# Designing a minibinder for a DUF192 protein

The target is a DUF192 domain-containing protein from Alphaproteobacteria.

Target sequence: MKLPFFVLLLFVSSCLWEQPKQTGMTFEKTQIEILRKNAPTLELTVETAVTDAQRERGLMFRTEMDDNAGMLFDFKTPRQIGMWMANTPMSLDMFFIDDNGVIRAIFEYTVPFSRDVITVNKKMQAVLEMKAGSAKRLNISEGDVVRHPFFNVEK

Starting binder, 69 residues: QAMDLEKLQAKIKFIDAVKEATGGSYEAAEELFDKYIEIAEKEPIDFEGVKLDDGSIKVMSEVLLNELQ

Co-folded model of the target and the binder:
Amino acid sequence: MKLPFFVLLLFVSSCLWEQPKQTGMTFEKTQIEILRKNAPTLELTVETAVTDAQRERGLMFRTEMDDNAGMLFDFKTPRQIGMWMANTPMSLDMFFIDDNGVIRAIFEYTVPFSRDVITVNKKMQAVLEMKAGSAKRLNISEGDVVRHPFFNVEK
Amino acid sequence: QAMDLEKLQAKIKFIDAVKEATGGSYEAAEELFDKYIEIAEKEPIDFEGVKLDDGSIKVMSEVLLNELQ
Repeated sequence: MKLPFFVLLLFVSSCLWEQPKQTGMTFEKTQIEILRKNAPTLELTVETAVTDAQRERGLMFRTEMDDNAGMLFDFKTPRQIGMWMANTPMSLDMFFIDDNGVIRAIFEYTVPFSRDVITVNKKMQAVLEMKAGSAKRLNISEGDVVRHPFFNVEK
Repeated sequence: QAMDLEKLQAKIKFIDAVKEATGGSYEAAEELFDKYIEIAEKEPIDFEGVKLDDGSIKVMSEVLLNELQ
């Protein structure tokens, strides 16, 4: 037995009128290290997105960011992650990171406001976003390792 | 914006369907999707007296989107 589509729409549609899309959301900062194969270890201070709401907001509406700033999206467990540039005016570099902290894919110069889905065909735990051009400027490559308590770190 | 790939794909299909049916903006349809998910997570009530959990709501959203094709 199917639910009528119009009944579902009527139940939810009354909320469209109430609020513009905006938020006073904040993101805690953390230190990360990137162990680069052919360069000294890089230290960065980045914001974290660790709740569903934080990850879904991300860097939306931001028009500027410091050269060495970024946002680290953590999902806590590996899954297939979808990213997009909806409502995002700043071009970015996206670094897909597995549960061992290894950068497995880098997407450079993402298109502002694009609603195309960016993903990798593998389970990842996290994504780091920085200003477009950061991968080249900071010499960050696939295989480099992000060190942070979010990832499985051997001691 | 980052989320589970399946959720993002379902969101895109939902937004496209609402935009087509209503002539509204992406922003309005996105708010509707967020509100639908919020309601379903707090009190999953079916429309004919059967309660749905989060997994059922996700499946229901996908079924509804497929029916718009």

Every structure and every effect on binding here is a computed prediction, and none is a measurement.

## Helix 2 and the N-terminus of the binder

Problem: In round 1, how would you characterise the predicted effect of Ala28Leu, in helix 2?

Solution: Neutral, so the starting design remains the current lead. Ala28 only grazes target Leu16, and the larger leucine finds no lasting partner. The pose shifts, and binder Met60 and Leu64 pick up contacts with target Phe5 and Val12, to no net benefit.

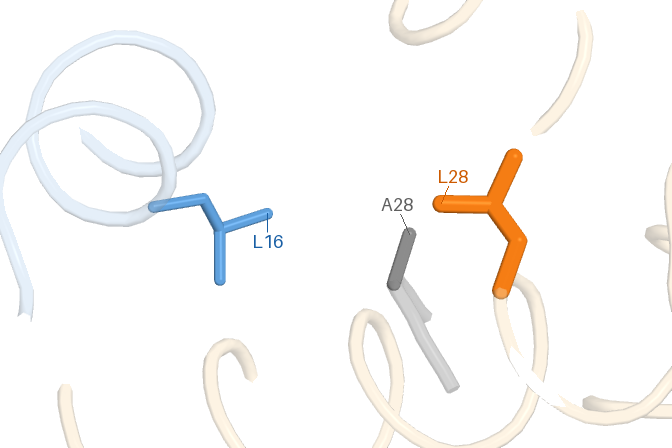
Ala28Leu near target Leu16, with the old side chain gray, the new one orange and target residues blue. These views use one predicted model apiece and draw its polar contacts as dashes; the text counts only contacts that most of the models share.

Problem: In what direction, if any, does Asp4Gln, in strand 1, move binding in round 2?

Solution: Predicted binding stays put, and the lead keeps Asp4. The aspartate forms a salt bridge with target Arg79, whereas neutral glutamine merely brushes that residue and its neighbours. Either the bridge contributes little, or new contacts in the shifted pose, such as binder Gln1 against target Phe73, compensate.

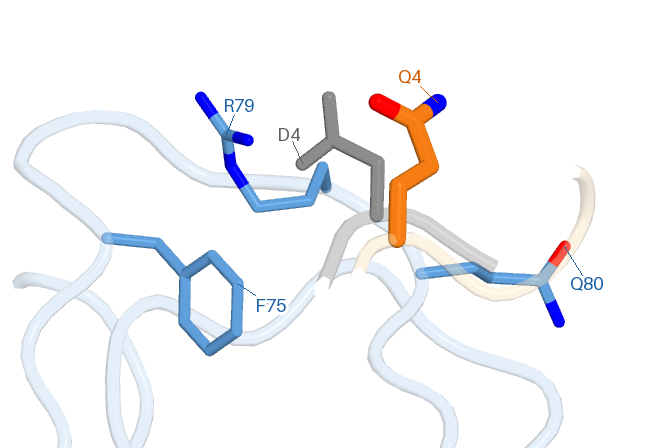
Asp4Gln with target Phe75, Arg79 and Gln80.

Problem: How does Gln1Arg, at the tip of the chain, compare with the current lead in round 3?

Solution: It is predicted to match the lead and is not kept. Both residues make backbone hydrogen bonds with target Trp84 and rest against target Met60. Arginine adds a salt bridge with target Glu129 and further packing, but the cost of confining a long, charged side chain may offset them.

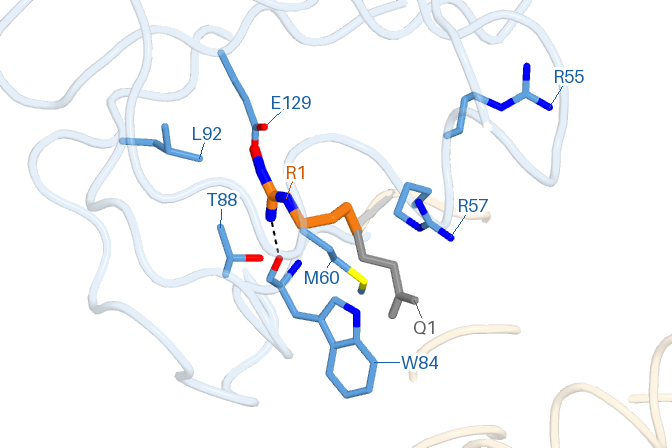
Gln1Arg among target Arg55, Arg57, Met60, Trp84, Thr88, Leu92 and Glu129.

Problem: If Glu30Arg, in helix 2, is the only difference in round 4, does binding remain the same?

Solution: No, predicted binding rises greatly, and this becomes the current lead. Glu30 lies at the fringe of target Met60 and Asn87, and Arg30 has no stable contact at all. The pose shifts, however: binder Lys11 pairs with target Glu56 and Ile15 meets target Trp84, while Tyr26 leaves target Arg115. The charge reversal seems to act indirectly, by changing how the binder sits.

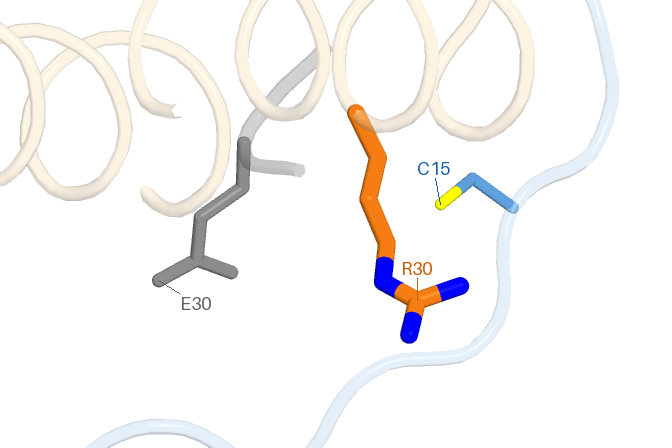
Glu30Arg near target Cys15, with the old binder laid onto the new pose.

## Helix 3 of the binder

Problem: Might Val59Ile, in round 5, make this a weaker binder?

Solution: Not weaker, just equivalent in the prediction, so Val59 stays. Valine skims target Met60 and Asn87, while isoleucine, one carbon larger, settles against that methionine. Binder Ser56 gains a hydrogen bond to target Glu56, but contacts with target Arg55, Arg115 and Asn87 are lost, perhaps an even trade.

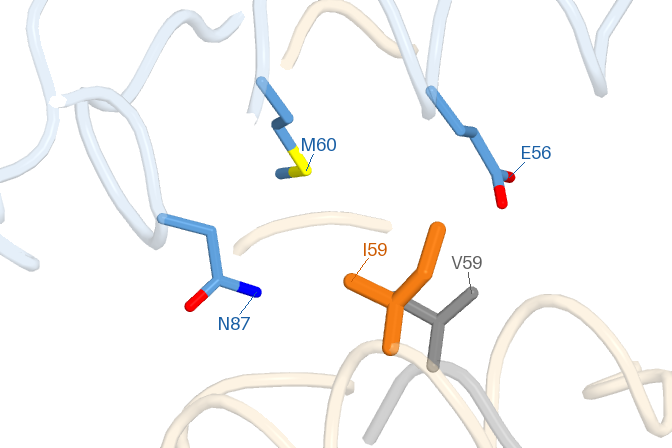
Val59Ile with target Glu56, Met60 and Asn87.

Problem: Would you regret ordering round 6's substitution, Met60Ala?

Solution: No, predicted binding improves, and the lead takes Ala60. Neither side chain holds on to the target in this pose. Nearby, binder Val59 now packs against the target's own Met60, and Lys11 against target Trp84. Removing bulk may let the helices settle, though the other gains and losses resemble those of neutral round 5, so the contacts explain this only partly.

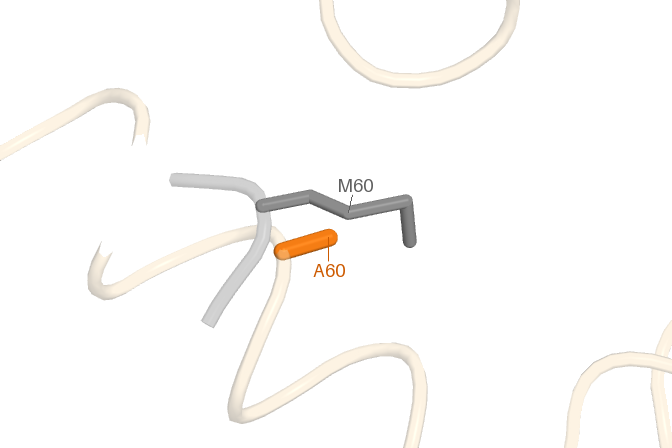
Met60Ala, with no target residue close enough to draw.

Problem: What effect do you expect from Val59Thr in round 7?

Solution: A strongly unfavourable one is predicted, and the lead stands. Valine's contact with target Met60 disappears, and the binder adopts a different pose. Threonine has nearly the same shape but replaces a methyl with a hydroxyl. Since isoleucine was tolerated, this position probably needs to be nonpolar.

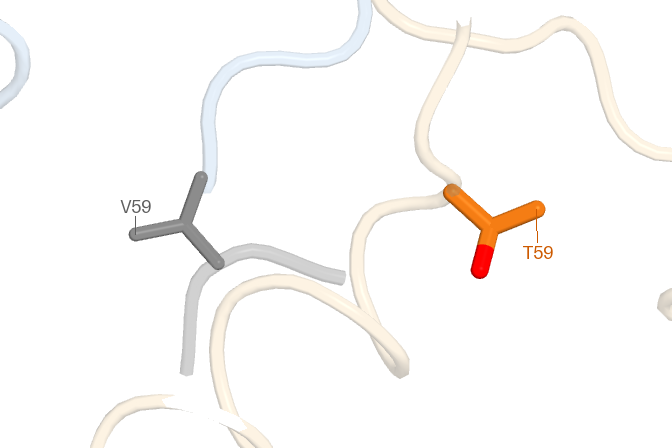
Val59Thr, with the old binder laid onto the new pose and no target residue close enough to draw.

## Helix 1 and strand 2 of the binder

Problem: Which way, if any, does Leu8Ala, in helix 1, move binding in round 8?

Solution: Sharply downward in the prediction, so Leu8 stays. Leucine covers a patch formed by target Gly82, Met83, Trp84 and Val117, of which alanine reaches only Val117. The pose shifts, and binder Gln1 swaps its backbone hydrogen bonds with target Arg55, Glu56 and Leu59 for other contacts. Alanine is likely too small to anchor the helix.

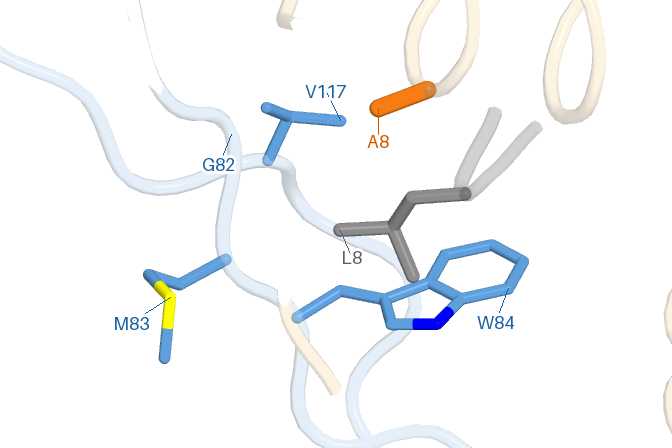
Leu8Ala against target Gly82, Met83, Trp84 and Val117.

Problem: How does Leu8Phe, in round 9, measure up to the current lead?

Solution: It is predicted to underperform by a wide margin and is dropped. Of leucine's four target partners, phenylalanine retains only Gly82. In the shifted pose, binder Leu5 loses target Gly82 and Lys11 loses target Trp84. With both smaller and larger side chains failing, the patch appears to select for shape as well as hydrophobicity.

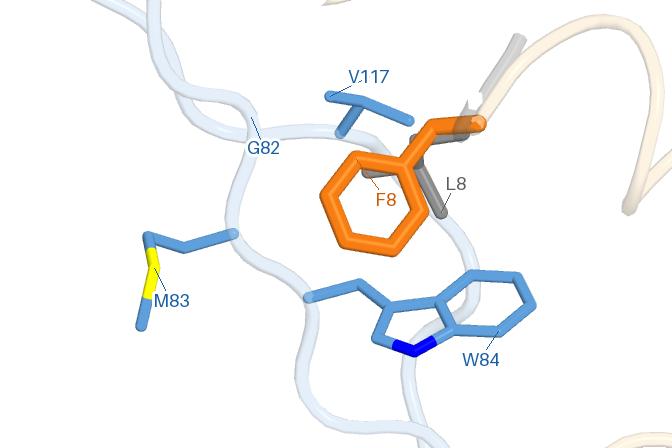
Leu8Phe against target Gly82, Met83, Trp84 and Val117.

Problem: With Val18Leu, further along helix 1, as the only change in round 10, does binding stay the same?

Solution: No, it is predicted to decrease, and Val18 is retained. Neither residue makes a persistent contact with the target, so the interface offers no explanation. Leucine might disturb the binder's own packing.

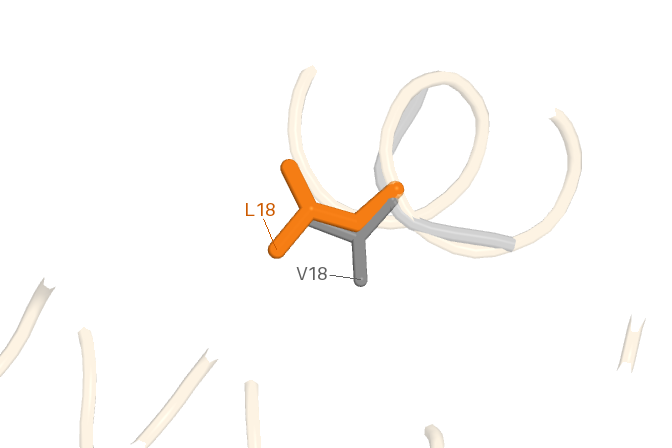
Val18Leu, with the old binder laid onto the new pose and no target residue close enough to draw.

Problem: Could Asp46Trp, in strand 2, weaken the binder in round 11?

Solution: It is predicted to be about equivalent, and the lead is unchanged. Neither aspartate nor tryptophan engages the target steadily, though binder Gln1 loses a hydrogen bond to target Glu129. A large aromatic ring presumably earns nothing without a surface to lie on.

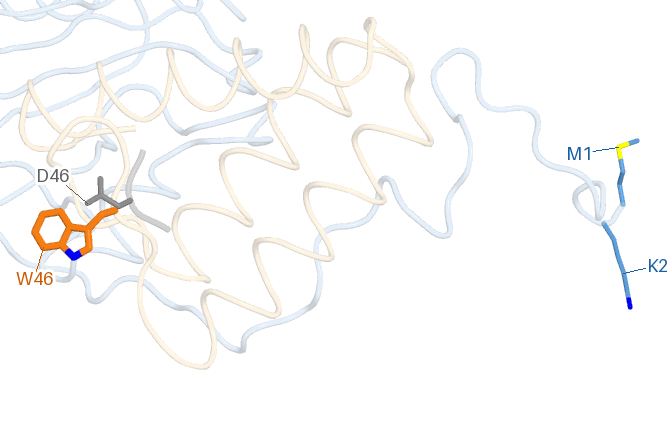
Asp46Trp near target Met1 and Lys2.

## Position 30 and the N-terminal segment of the binder

Problem: Is Arg30Glu, which restores the starting residue in round 12, something you would regret ordering?

Solution: Probably, because predicted binding gets much worse, and Arg30 stays. Glutamate gains a hydrogen bond to target Asn87 where arginine had no partner. Yet the pose shifts, and binder Gln1 rearranges its backbone bonds to target Arg55, Glu56 and Leu59. Together with round 4, this suggests that Glu30 encourages a poorer seating, despite its extra contact.

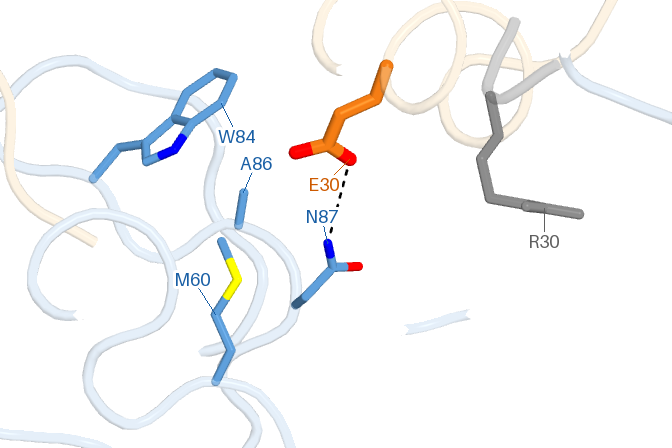
Arg30Glu with target Met60, Trp84, Ala86 and Asn87, the old binder laid onto the new pose.

Problem: How would you describe the effect of Leu5Glu, at the start of helix 1, in round 13?

Solution: Highly unfavourable in the prediction, so the lead keeps Leu5. Leucine lies against target Gln80, Gly82 and Thr119 and makes a backbone hydrogen bond with Gln80. With glutamate, no reliable pose emerges. A likely reason is the cost of stripping water from a carboxylate with no positive partner among those residues.

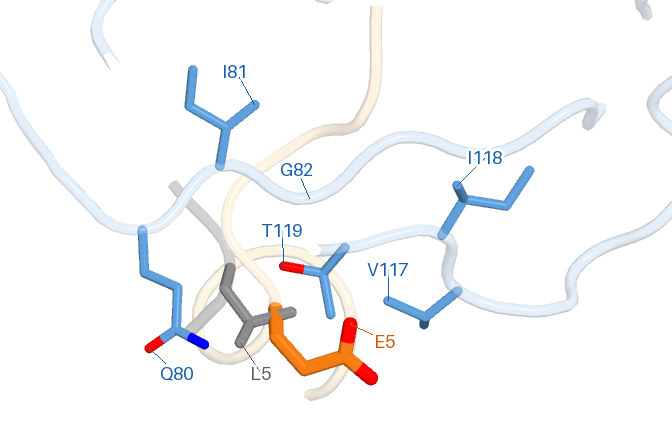
Leu5Glu with target Gln80, Ile81, Gly82, Val117, Ile118 and Thr119, the variant laid onto the earlier design's pose.

Problem: Does Met3Arg, in strand 1, move binding up, down or nowhere in round 14?

Solution: Predicted binding moves down, and Met3 stays. Arginine preserves methionine's packing against target Glu56 and its backbone bond to target Gly82, and adds a salt bridge with Glu56. But binder Lys7 and Ser56 both lose their bonds to that glutamate, so arginine seems to displace existing partners.

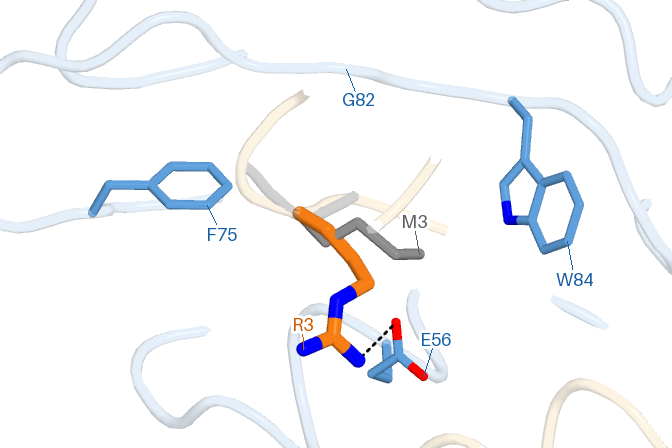
Met3Arg with target Glu56, Phe75, Gly82 and Trp84.

## Binder positions 11 and 62

Problem: How does Lys11Met, in helix 1, fare against the current lead in round 15?

Solution: It is predicted to outperform the lead and replaces it. Lysine forms a salt bridge with target Glu56 and leans on target Trp84, whereas methionine keeps no regular contact. The contacts therefore do not account for the gain. Possibly a second positive charge is unnecessary where binder Lys7 already serves Glu56.

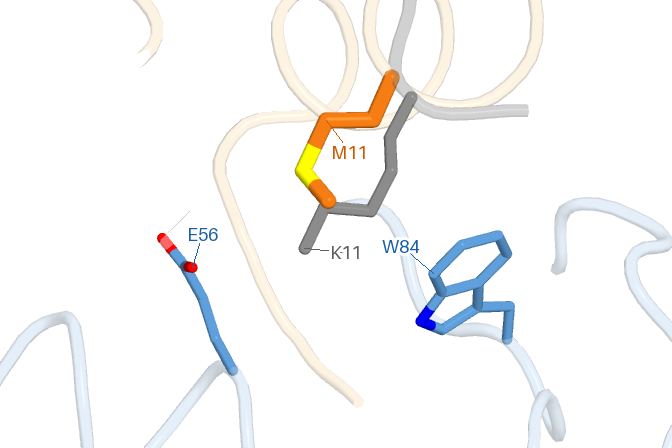
Lys11Met with target Glu56 and Trp84.

Problem: If Glu62Gln, in helix 3, is the sole difference in round 16, is binding unchanged?

Solution: No, it is predicted to fall steeply, and Glu62 stays. Glutamate forms a salt bridge with target Arg57, packs against target Phe61 and has a backbone hydrogen bond with target Asn87. Glutamine, similar in size but uncharged, keeps none of these. The pose shifts, and binder Ile15 and Val63 lose target Trp84, suggesting that the charge helps hold helix 3 in place.

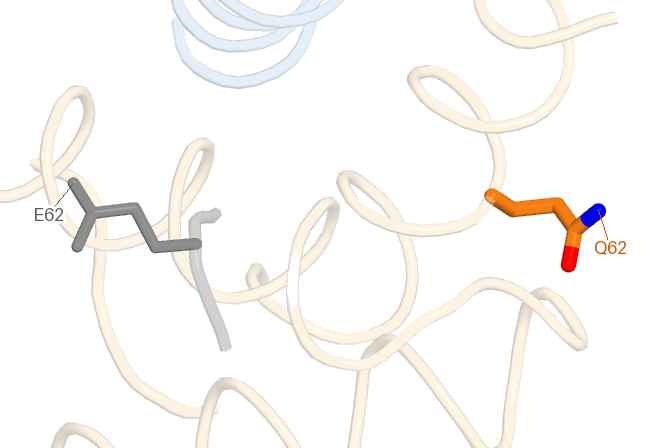
Glu62Gln, with the old binder laid onto the new pose and no target residue close enough to draw.

## The resulting design

The best design carries Lys11Met+Glu30Arg+Met60Ala and is predicted to bind far better than the start, with a confidently modelled interface. None of the three new side chains holds a steady target contact, so their benefit appears indirect.

Final binder: QAMDLEKLQAMIKFIDAVKEATGGSYEAARELFDKYIEIAEKEPIDFEGVKLDDGSIKVASEVLLNELQ

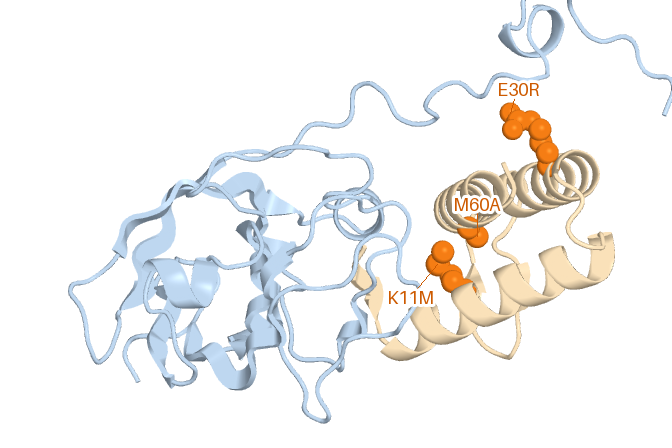
The whole final complex, with the target pale blue, the binder pale orange and side chains that differ from the start as orange spheres.

## What this target wants

The predictions favour a binder whose first five residues make backbone hydrogen bonds with target Arg55, Glu56, Gln80, Gly82 and Trp84. The side chains at binder positions 1 and 4 have some latitude.

Nonpolar side chains carry much of the modelled interface: binder Leu5 against target Gln80, Gly82 and Thr119, Leu8 against target residues 82 to 84 and Val117, and valine or isoleucine at 59 against target Met60. Binder Ile12, Ile15 and Val63 also surround target Trp84, though they go untested.

Among the charges, the predictions favour a negative one at binder position 62, facing target Arg57. They also prefer arginine to glutamate at 30, methionine to lysine at 11, and alanine to methionine at 60.

They disfavour glutamate at 5, a smaller or aromatic residue at 8, threonine at 59, leucine at 18, and an arginine at 3 competing for target Glu56. Added contacts alone are a poor guide here, since the largest predicted changes come with a change in how the whole binder sits.